Redesigning a two-helix minibinder against an ANTAR domain-containing protein

The target is an ANTAR domain-containing protein from Cryobacterium; ANTAR domains are best known as RNA-binding modules in bacterial gene regulation. The sequence used here may be only one domain of it.

Target sequence: MCGACGATVYPDPVMGNEHTLRNRILVAQTVSAVYAGLPGAPRISALAAGWSVTSATGSISLCQTVADIWRALPVGSASVLQQALEMRALAEEPSGLSVRVVALGLDLTRQRLLAGTPR

The binder is a 71-residue minibinder with two long helices joined by a loop.

Starting binder sequence: QEEEEEEEEEALERILRKLRRFLRVFPNFLEELIRELPEDEGSPAARLRAISIALNLFLKFIRKLLRRYLQ

Co-folded model of the target and the binder:
């Protein structure tokens, strides 16, 4: 249960130089808003050192980076998720934490679509 | 004075372009979302839920755009 205590490394290019609770909450809110109401929507909670992602099946993943969050999400319809991310990105400020979170999600989702569509 | 008007026109053009791009994606997103709800072929409740999700997403998008334009 308890991992490496006392020494914490947060190598997360999305979070930049600020891995604060406020920013972790903003990340959780941003990802949750993309998934709001979609089939298999996860529950994402900010923790003291990262996030927890609870899948629709009840599996819990502990995440240290924003990329971990996106990778822990259900593989459901990547096409629907890609479109939700595209629309969300159009609304975000050109700079800031939320747009970086969405951009990473979009990149990872596009990679999933390319990997899942052979031929 | 004229620079201010040009900046406002450029901002409006950016907002309208973003709205146009959003609307290009939105109909397909709605159709695919409806198809993805429960495998029992989109019960009426599931279809209404998909429409509600898509409309809420659209309203949030519009609210963000209007906030930027009115600044």

Every structure and every outcome below comes from a structure prediction model, and nothing was measured in a laboratory.

The site is centered on a target helix. Its greasy side chains include V80, A84, M87, L90 and A91, with the polar S79 and Q83 among them. A loop containing G37, L38 and P39 lies to one side, and the charged residues R88, E92 and E93 lie toward the other.

In the starting design, the binder's helix 1 supplied F22, V25, F26 and F29, all packed on the target's M87. F29 also reached V80, Q83 and A84. Binder N28 and E32 hydrogen-bonded to the target's Q83, and E36 to its S77. From helix 2, I53 met G37, L57 met M87, F61 covered L90 and A91, and R68 bonded to the backbone of E92. Each round below made its swaps on the incumbent, the best design so far.

Round 1 combined F29->Y and E32->N, both on helix 1. Against the starting design, the predicted effect was strongly negative. F29 had packed on the target's V80, Q83, A84 and M87, while E32 had hydrogen-bonded to S79 and Q83. The model could not place the variant reliably, so its new contacts are unknown. One possible reason is that tyrosine adds a polar hydroxyl to a ring with mostly greasy neighbors. The incumbent stayed.

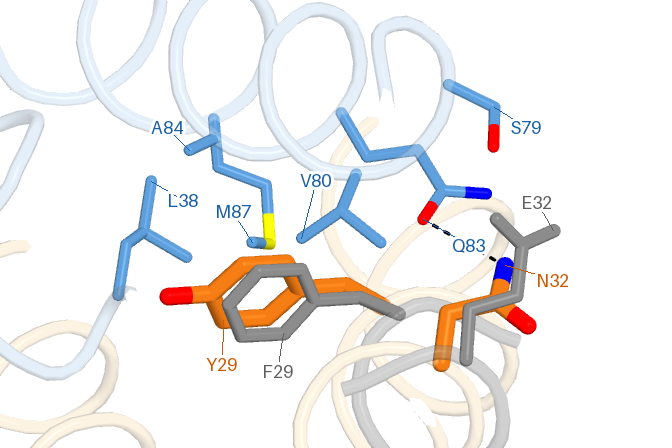
Close-up of F29->Y and E32->N near the target's V80, Q83 and M87, with old side chains in gray, new ones in orange and target residues in blue. Throughout, dashed lines are the polar contacts of just the one model drawn; the text counts only contacts that most of the models share.

Round 2 tried F22->L, F29->Y, E32->K and L33->M together. Predicted affinity fell sharply, and the starting design remained the incumbent. F22 had packed on the target's M87, and L33 had only brushed L38, P39 and V80. No reliable placement emerged for the new side chains. Leucine at 22 gives up an aromatic ring, which may matter, but four simultaneous swaps leave the blame unassigned.

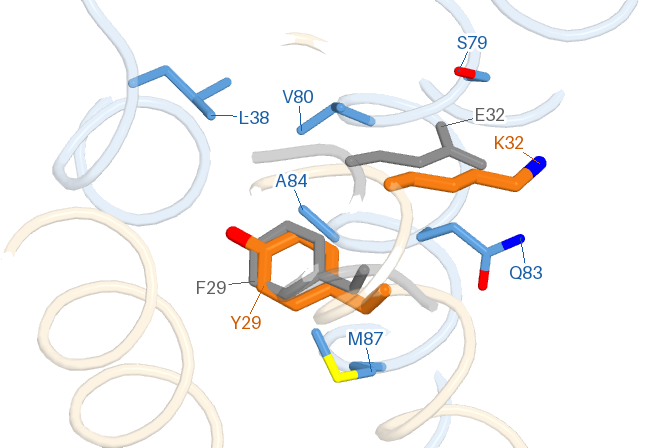
Close-up of F29->Y and E32->K, with the target's S79, V80, Q83 and M87.

Round 3 paired K18->W with L33->I, again on helix 1. This was expected to hurt badly, so nothing carried forward. Both original residues touched the target only lightly: K18 near L90 and E92, L33 near L38, P39 and V80. The variant's pose was uncertain. Tryptophan is much bulkier than lysine and lacks its charge, so it may have fitted poorly, though the old contacts alone would not suggest so large a loss.

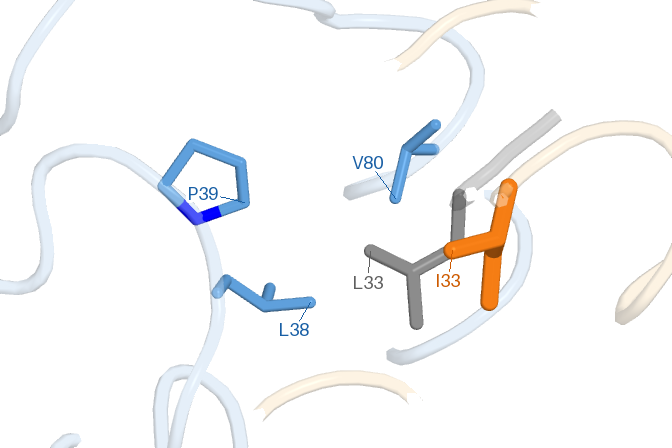
Close-up of L33->I, laid onto the earlier design's pose, with the target's L38, P39 and V80.

Round 4 joined E32->N on helix 1 to K60->R on helix 2. The pair was predicted to strengthen binding, and it became the new incumbent. N32 kept a hydrogen bond to the target's Q83 but lost the one to S79. R60 came close to R88, a like charge, where K60 had made no steady contact. Binder K64 gained a salt bridge with E92, while the hydrogen bonds from N28 and from F29's backbone to Q83 disappeared. With bonds both gained and lost, the contacts do not clearly explain the improvement.

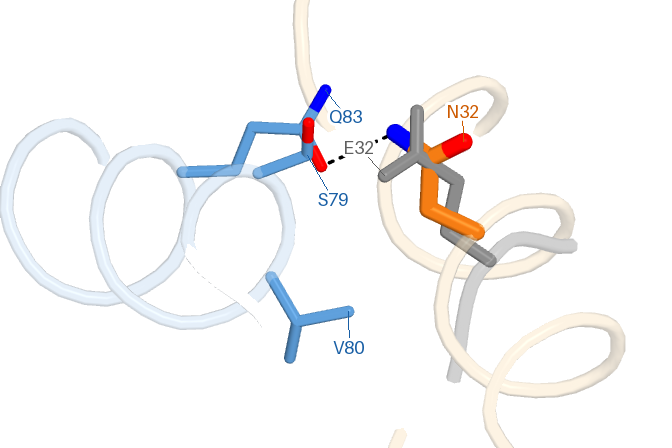
Close-up of E32->N beside the target's S79, V80 and Q83.

Round 5 made four swaps on that design: F26->M, L57->V, K64->R and R68->K. Together they were predicted to stabilize the complex further, and all four carried forward. M26 and V57 still packed on the target's M87. R64 kept the salt bridge with E92, packed on R88 despite the like charge, and added a hydrogen bond to S98. K68, by contrast, gave up R68's hydrogen bonds to the backbone of A91 and E92 and merely grazed E93. Arginine's larger charged group may let it serve several partners at 64, but the gain belongs to the set.

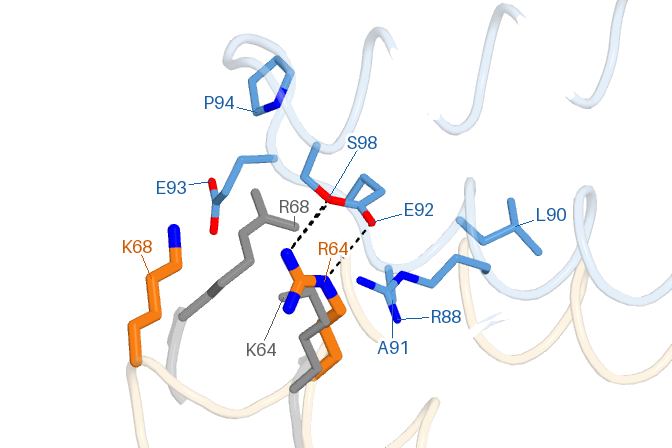
Close-up of K64->R and R68->K among the target's R88, A91, E92, E93 and S98.

Round 6 tested V25->I, F29->L and E36->I on helix 1 with L65->Y on helix 2. The combination was predicted to weaken binding severely, and the incumbent held. Before the change, V25 packed on the target's Q83 and M87, F29 on L38, V80, Q83 and M87, E36 on S77 and V80, and L65 on A91. The new arrangement was not resolved with confidence. Isoleucine at 36 cannot offer the polar group that glutamate holds near S77, which is one plausible cost among several.

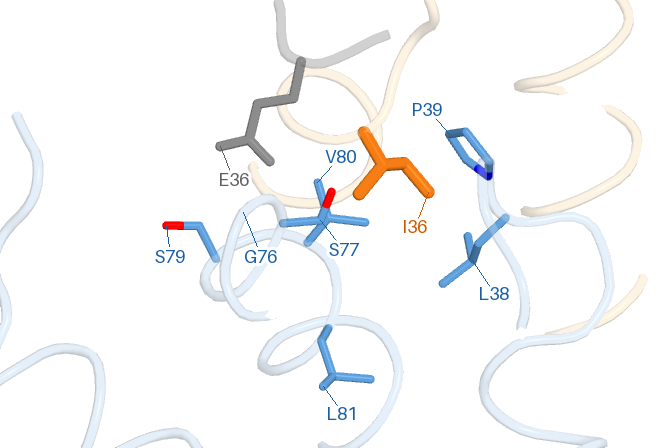
Close-up of E36->I, laid onto the earlier design's pose, with the target's S77, S79 and V80.

Round 7 swapped F22->V on helix 1 and I53->F on helix 2. Predicted affinity dropped a long way, so both were discarded. F22 had covered the target's M87, and I53 had packed against G37 in the loop. The model gave no dependable view of the replacements. One swap shrinks a side chain and the other enlarges one, so either might have upset the fit.

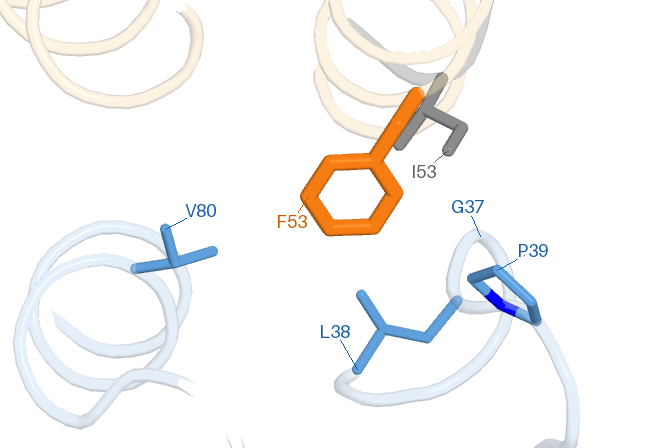
Close-up of I53->F near the target's G37, L38, P39 and V80.

Round 8 brought K18->M, F29->S, L33->Y and F61->Y. The predicted effect was heavily negative, and the incumbent did not change. K18 had packed on the target's L90, L33 on P39, and F61 on L90 and A91, while F29 bridged L38, V80, Q83 and M87. Where the new side chains would sit is unclear. Small, polar serine is a poor substitute for phenylalanine's greasy surface, a likely contributor, though the other swaps may also have cost something.

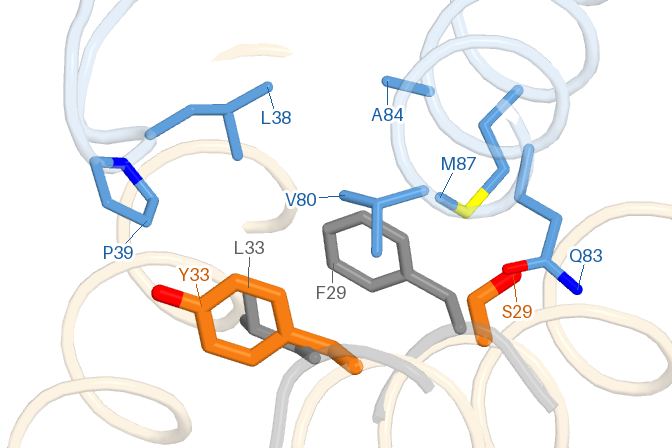
Close-up of F29->S and L33->Y, laid onto the earlier design's pose, with the target's L38, P39, V80 and M87.

Round 9 returned to neighboring positions on helix 1 with F29->Y and N32->D. It was expected to hurt a great deal, and neither swap was kept. N32 had been hydrogen-bonded to the target's Q83, beside the broad packing of F29. The predicted pose was too uncertain to show whether D32 kept that bond. Aspartate adds a negative charge where asparagine had none, and tyrosine adds a hydroxyl; the round cannot separate these possible causes.

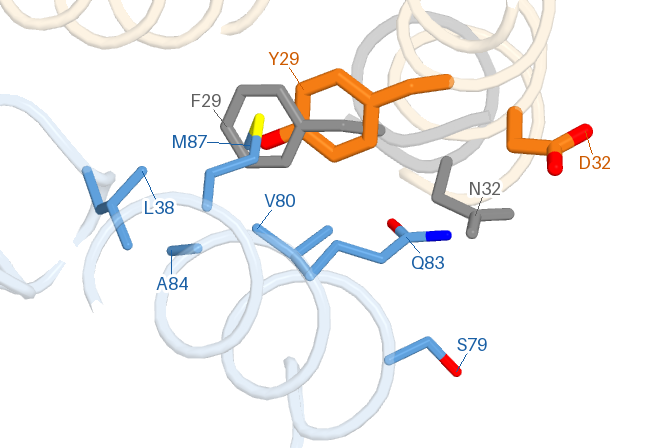
Close-up of F29->Y and N32->D, laid onto the earlier design's pose, with the target's S79, V80, Q83 and M87.

Round 10 replaced two aromatic residues on helix 1, F22->M and F29->I. Binding was predicted to weaken greatly, leaving the incumbent in place. Both phenylalanines had packed on the target's M87, and F29 had also touched L38, V80 and Q83. No trustworthy pose was found for the variant. The replacements are still greasy, so the lost aromatic rings may be what mattered, at one position or both.

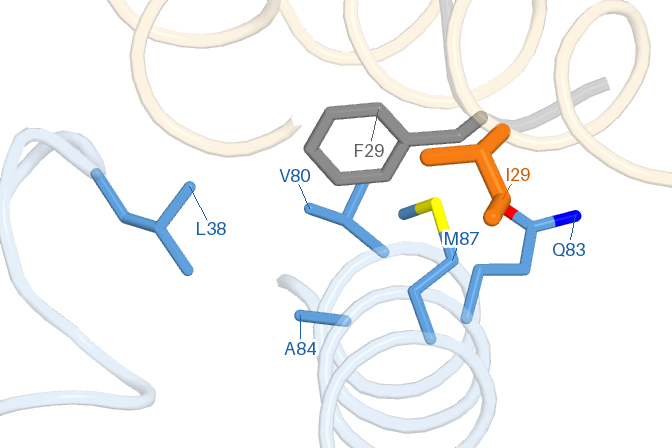
Close-up of F29->I, laid onto the earlier design's pose, with the target's L38, V80, Q83 and M87.

Round 11 used L33->A on helix 1 and L65->D on helix 2. The model predicted a much less stable complex, and the swaps were dropped. L33 had packed on the target's P39, and L65 on A91. The new contacts could not be determined. A charged aspartate seems ill suited to greasy A91, while alanine offers less surface to P39; both changes could have contributed.

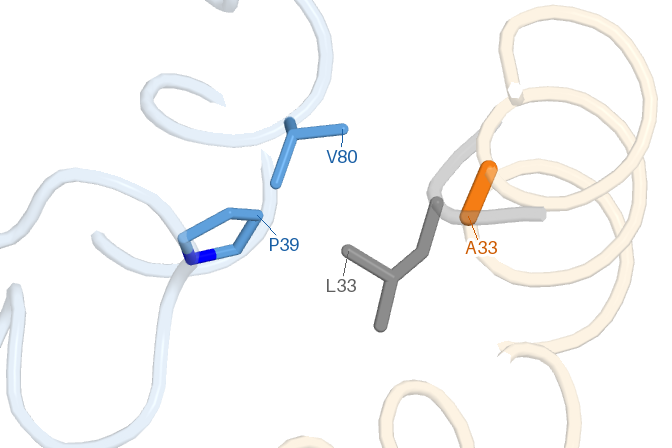
Close-up of L33->A, laid onto the earlier design's pose, with the target's P39 and V80.

Round 12 combined K18->R, L33->I, R64->M and L65->M. Predicted affinity again fell far below the incumbent's. R64 had been the busiest of these residues, with a salt bridge to the target's E92, a hydrogen bond to S98 and packing on R88 and A91. The variant had no well-defined placement. Uncharged methionine cannot make that salt bridge, a probable loss, although the companion swaps prevent a firm assignment.

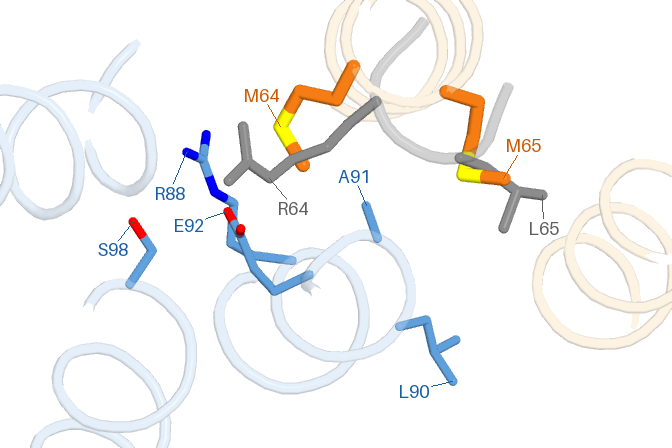
Close-up of R64->M and L65->M near the target's R88, A91, E92 and S98.

Round 13 made two helix 2 swaps, I53->V and L55->R. This pair was predicted to help, and it became the incumbent. V53 still packed on the target's G37, and position 55 had no steady target contact before or after. Elsewhere, binder F29 gained packing on A84 and L33 on L38. Slightly smaller valine may have allowed a better fit, but the contacts do not show which swap brought the benefit.

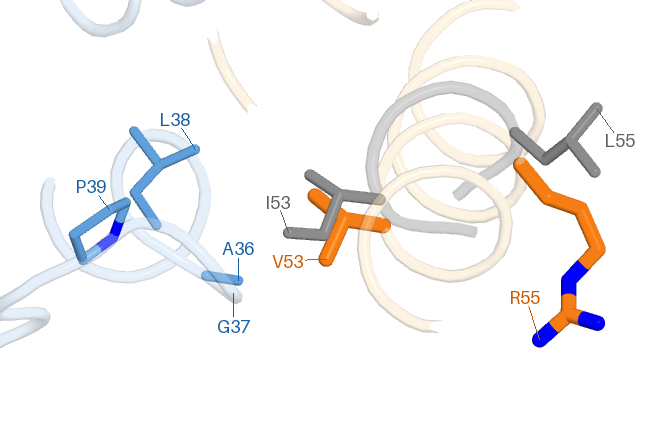
Close-up of I53->V and L55->R, with the target's A36, G37, L38 and P39.

Round 14 tried N28->R on helix 1 with V57->N on helix 2. The pair was predicted to destabilize the complex strongly, so the incumbent stood. This time the pose was clear. R28 formed a salt bridge with the target's E86, F22 added packing on L90, and N57 still packed on M87. Binder L33, however, lost P39, and E36 lost V80. Polar asparagine against greasy M87 is a reasonable suspect, but the contacts do not fully account for so large a drop.

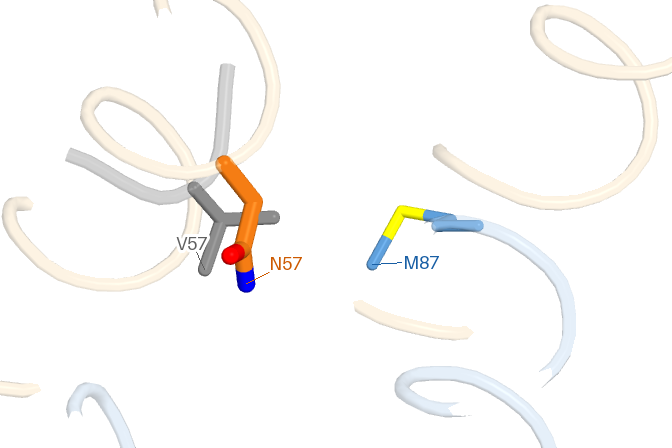
Close-up of V57->N beside the target's M87.

Round 15 kept V57->N but paired it with F29->Y. Once more the predicted effect was strongly negative, and nothing was adopted. F29 had packed on the target's L38, V80, Q83, A84 and M87, and V57 on M87. The model did not settle on a pose. Both swaps put a polar group among mostly greasy contacts, which may explain the loss without saying which one did more.

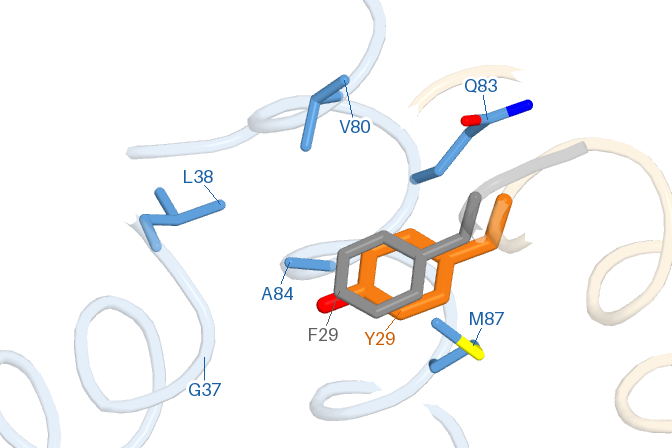
Close-up of F29->Y among the target's L38, V80, Q83, A84 and M87.

Round 16 tested E6->M, K18->E, F29->Y and L65->M. It was expected to hurt severely, and the incumbent was retained. Here the tyrosine could be seen: Y29 still packed on the target's Q83, A84 and M87 but no longer on L38 or V80. Binder L33 and L37 both lost P39, and V25 lost Q83. Position 6 touched nothing before or after. New packing by N32, V53 and R60 evidently did not compensate. The added hydroxyl may disfavor the greasy L38 and V80 side, though the other swaps share the doubt.

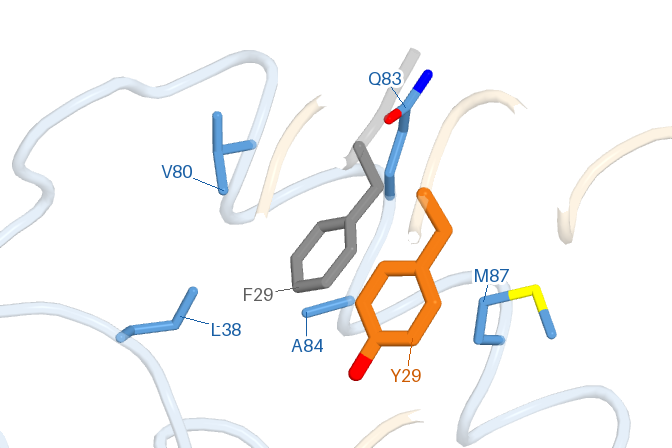
Close-up of F29->Y with the target's L38, V80, Q83, A84 and M87.

Round 17 changed N28->R on helix 1 and D40->R in the loop. Predicted affinity was essentially unchanged, so the incumbent stayed. N28 had only skimmed the target's Q83, and R28 did the same; position 40 faced no target residue either way. Binder L33 lost its packing on L38, apparently at little cost. Because N28->R was tolerated here, V57->N becomes the likelier culprit in round 14.

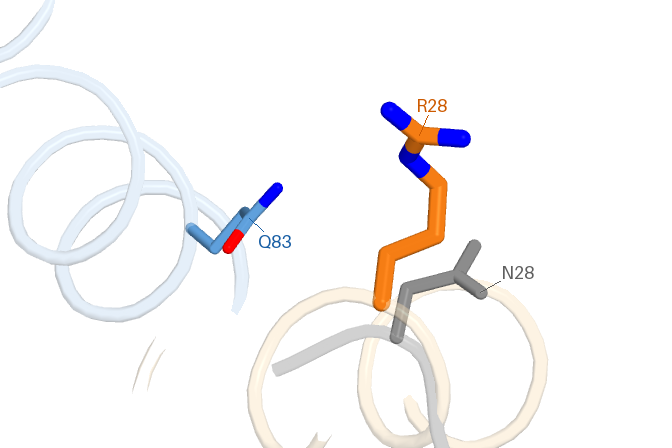
Close-up of N28->R beside the target's Q83.

Round 18 put together N28->L, F29->V, E36->A and K68->A. The model predicted a large loss of binding, and all four swaps were rejected. E36 had hydrogen-bonded to the target's S77 and packed on V80, F29 had made its usual broad contacts, and K68 had just touched E93. The variant's own contacts remain unresolved. Valine is smaller than phenylalanine and not aromatic, while alanine cannot hydrogen-bond to S77 through its side chain; either loss could matter.

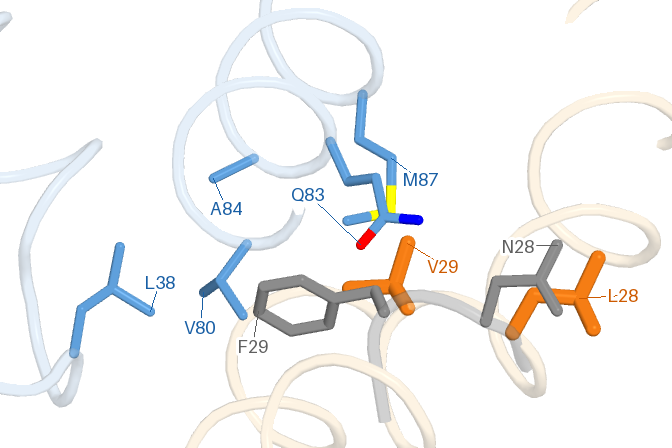
Close-up of F29->V and N28->L, laid onto the earlier design's pose, with the target's L38, V80, Q83, A84 and M87.

The best design overall is therefore the incumbent from round 13, which carries the swaps of rounds 4, 5 and 13. Its predicted affinity is far higher than the starting design's, and its interface is modelled with confidence.

Final binder sequence: QEEEEEEEEEALERILRKLRRFLRVMPNFLENLIRELPEDEGSPAARLRAISVARNVFLRFIRRLLRKYLQ

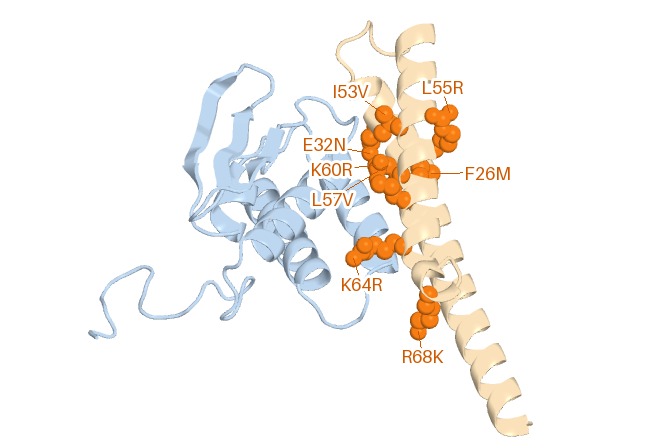
The whole final complex, with the target in pale blue, the binder in pale orange and the side chains that differ from the start shown as orange spheres.

What does this target want from a binder? Above all, the predictions favor a greasy, aromatic center on helix 1. Phenylalanine at 29 spans the target's L38, V80, Q83, A84 and M87, and every replacement tried, whether tyrosine, leucine, isoleucine, valine or serine, came in a losing set. Phenylalanine at 22, over M87, has similar support. Methionine at 26 was accepted, so not every contact with M87 needs a ring.

Helix 2 favors compact, greasy residues facing the target: valine at 53 against G37 and valine at 57 against M87. Phenylalanine at 53 and asparagine at 57 appeared only in losing sets. Phenylalanine at 61 covers L90 and A91, and its one replacement, tyrosine, also lost in company. Leucines at 33 and 65 are best left alone, though their contacts shift between models.

Polar groups belong at the edges. Asparagine at 32 suits Q83, and glutamate at 36 suits S77. Arginine at 64 pairs with E92, and arginine at 67 with E93, while arginine at 60 hydrogen-bonds to the backbone of A33. Positions 28 and 40 look more forgiving, since arginine at both changed little.

The predictions advise against polar groups at 29 or 57, and against trading away the charge at 64 or 36. Most swaps were tested in company, so these are well-founded leads rather than isolated effects.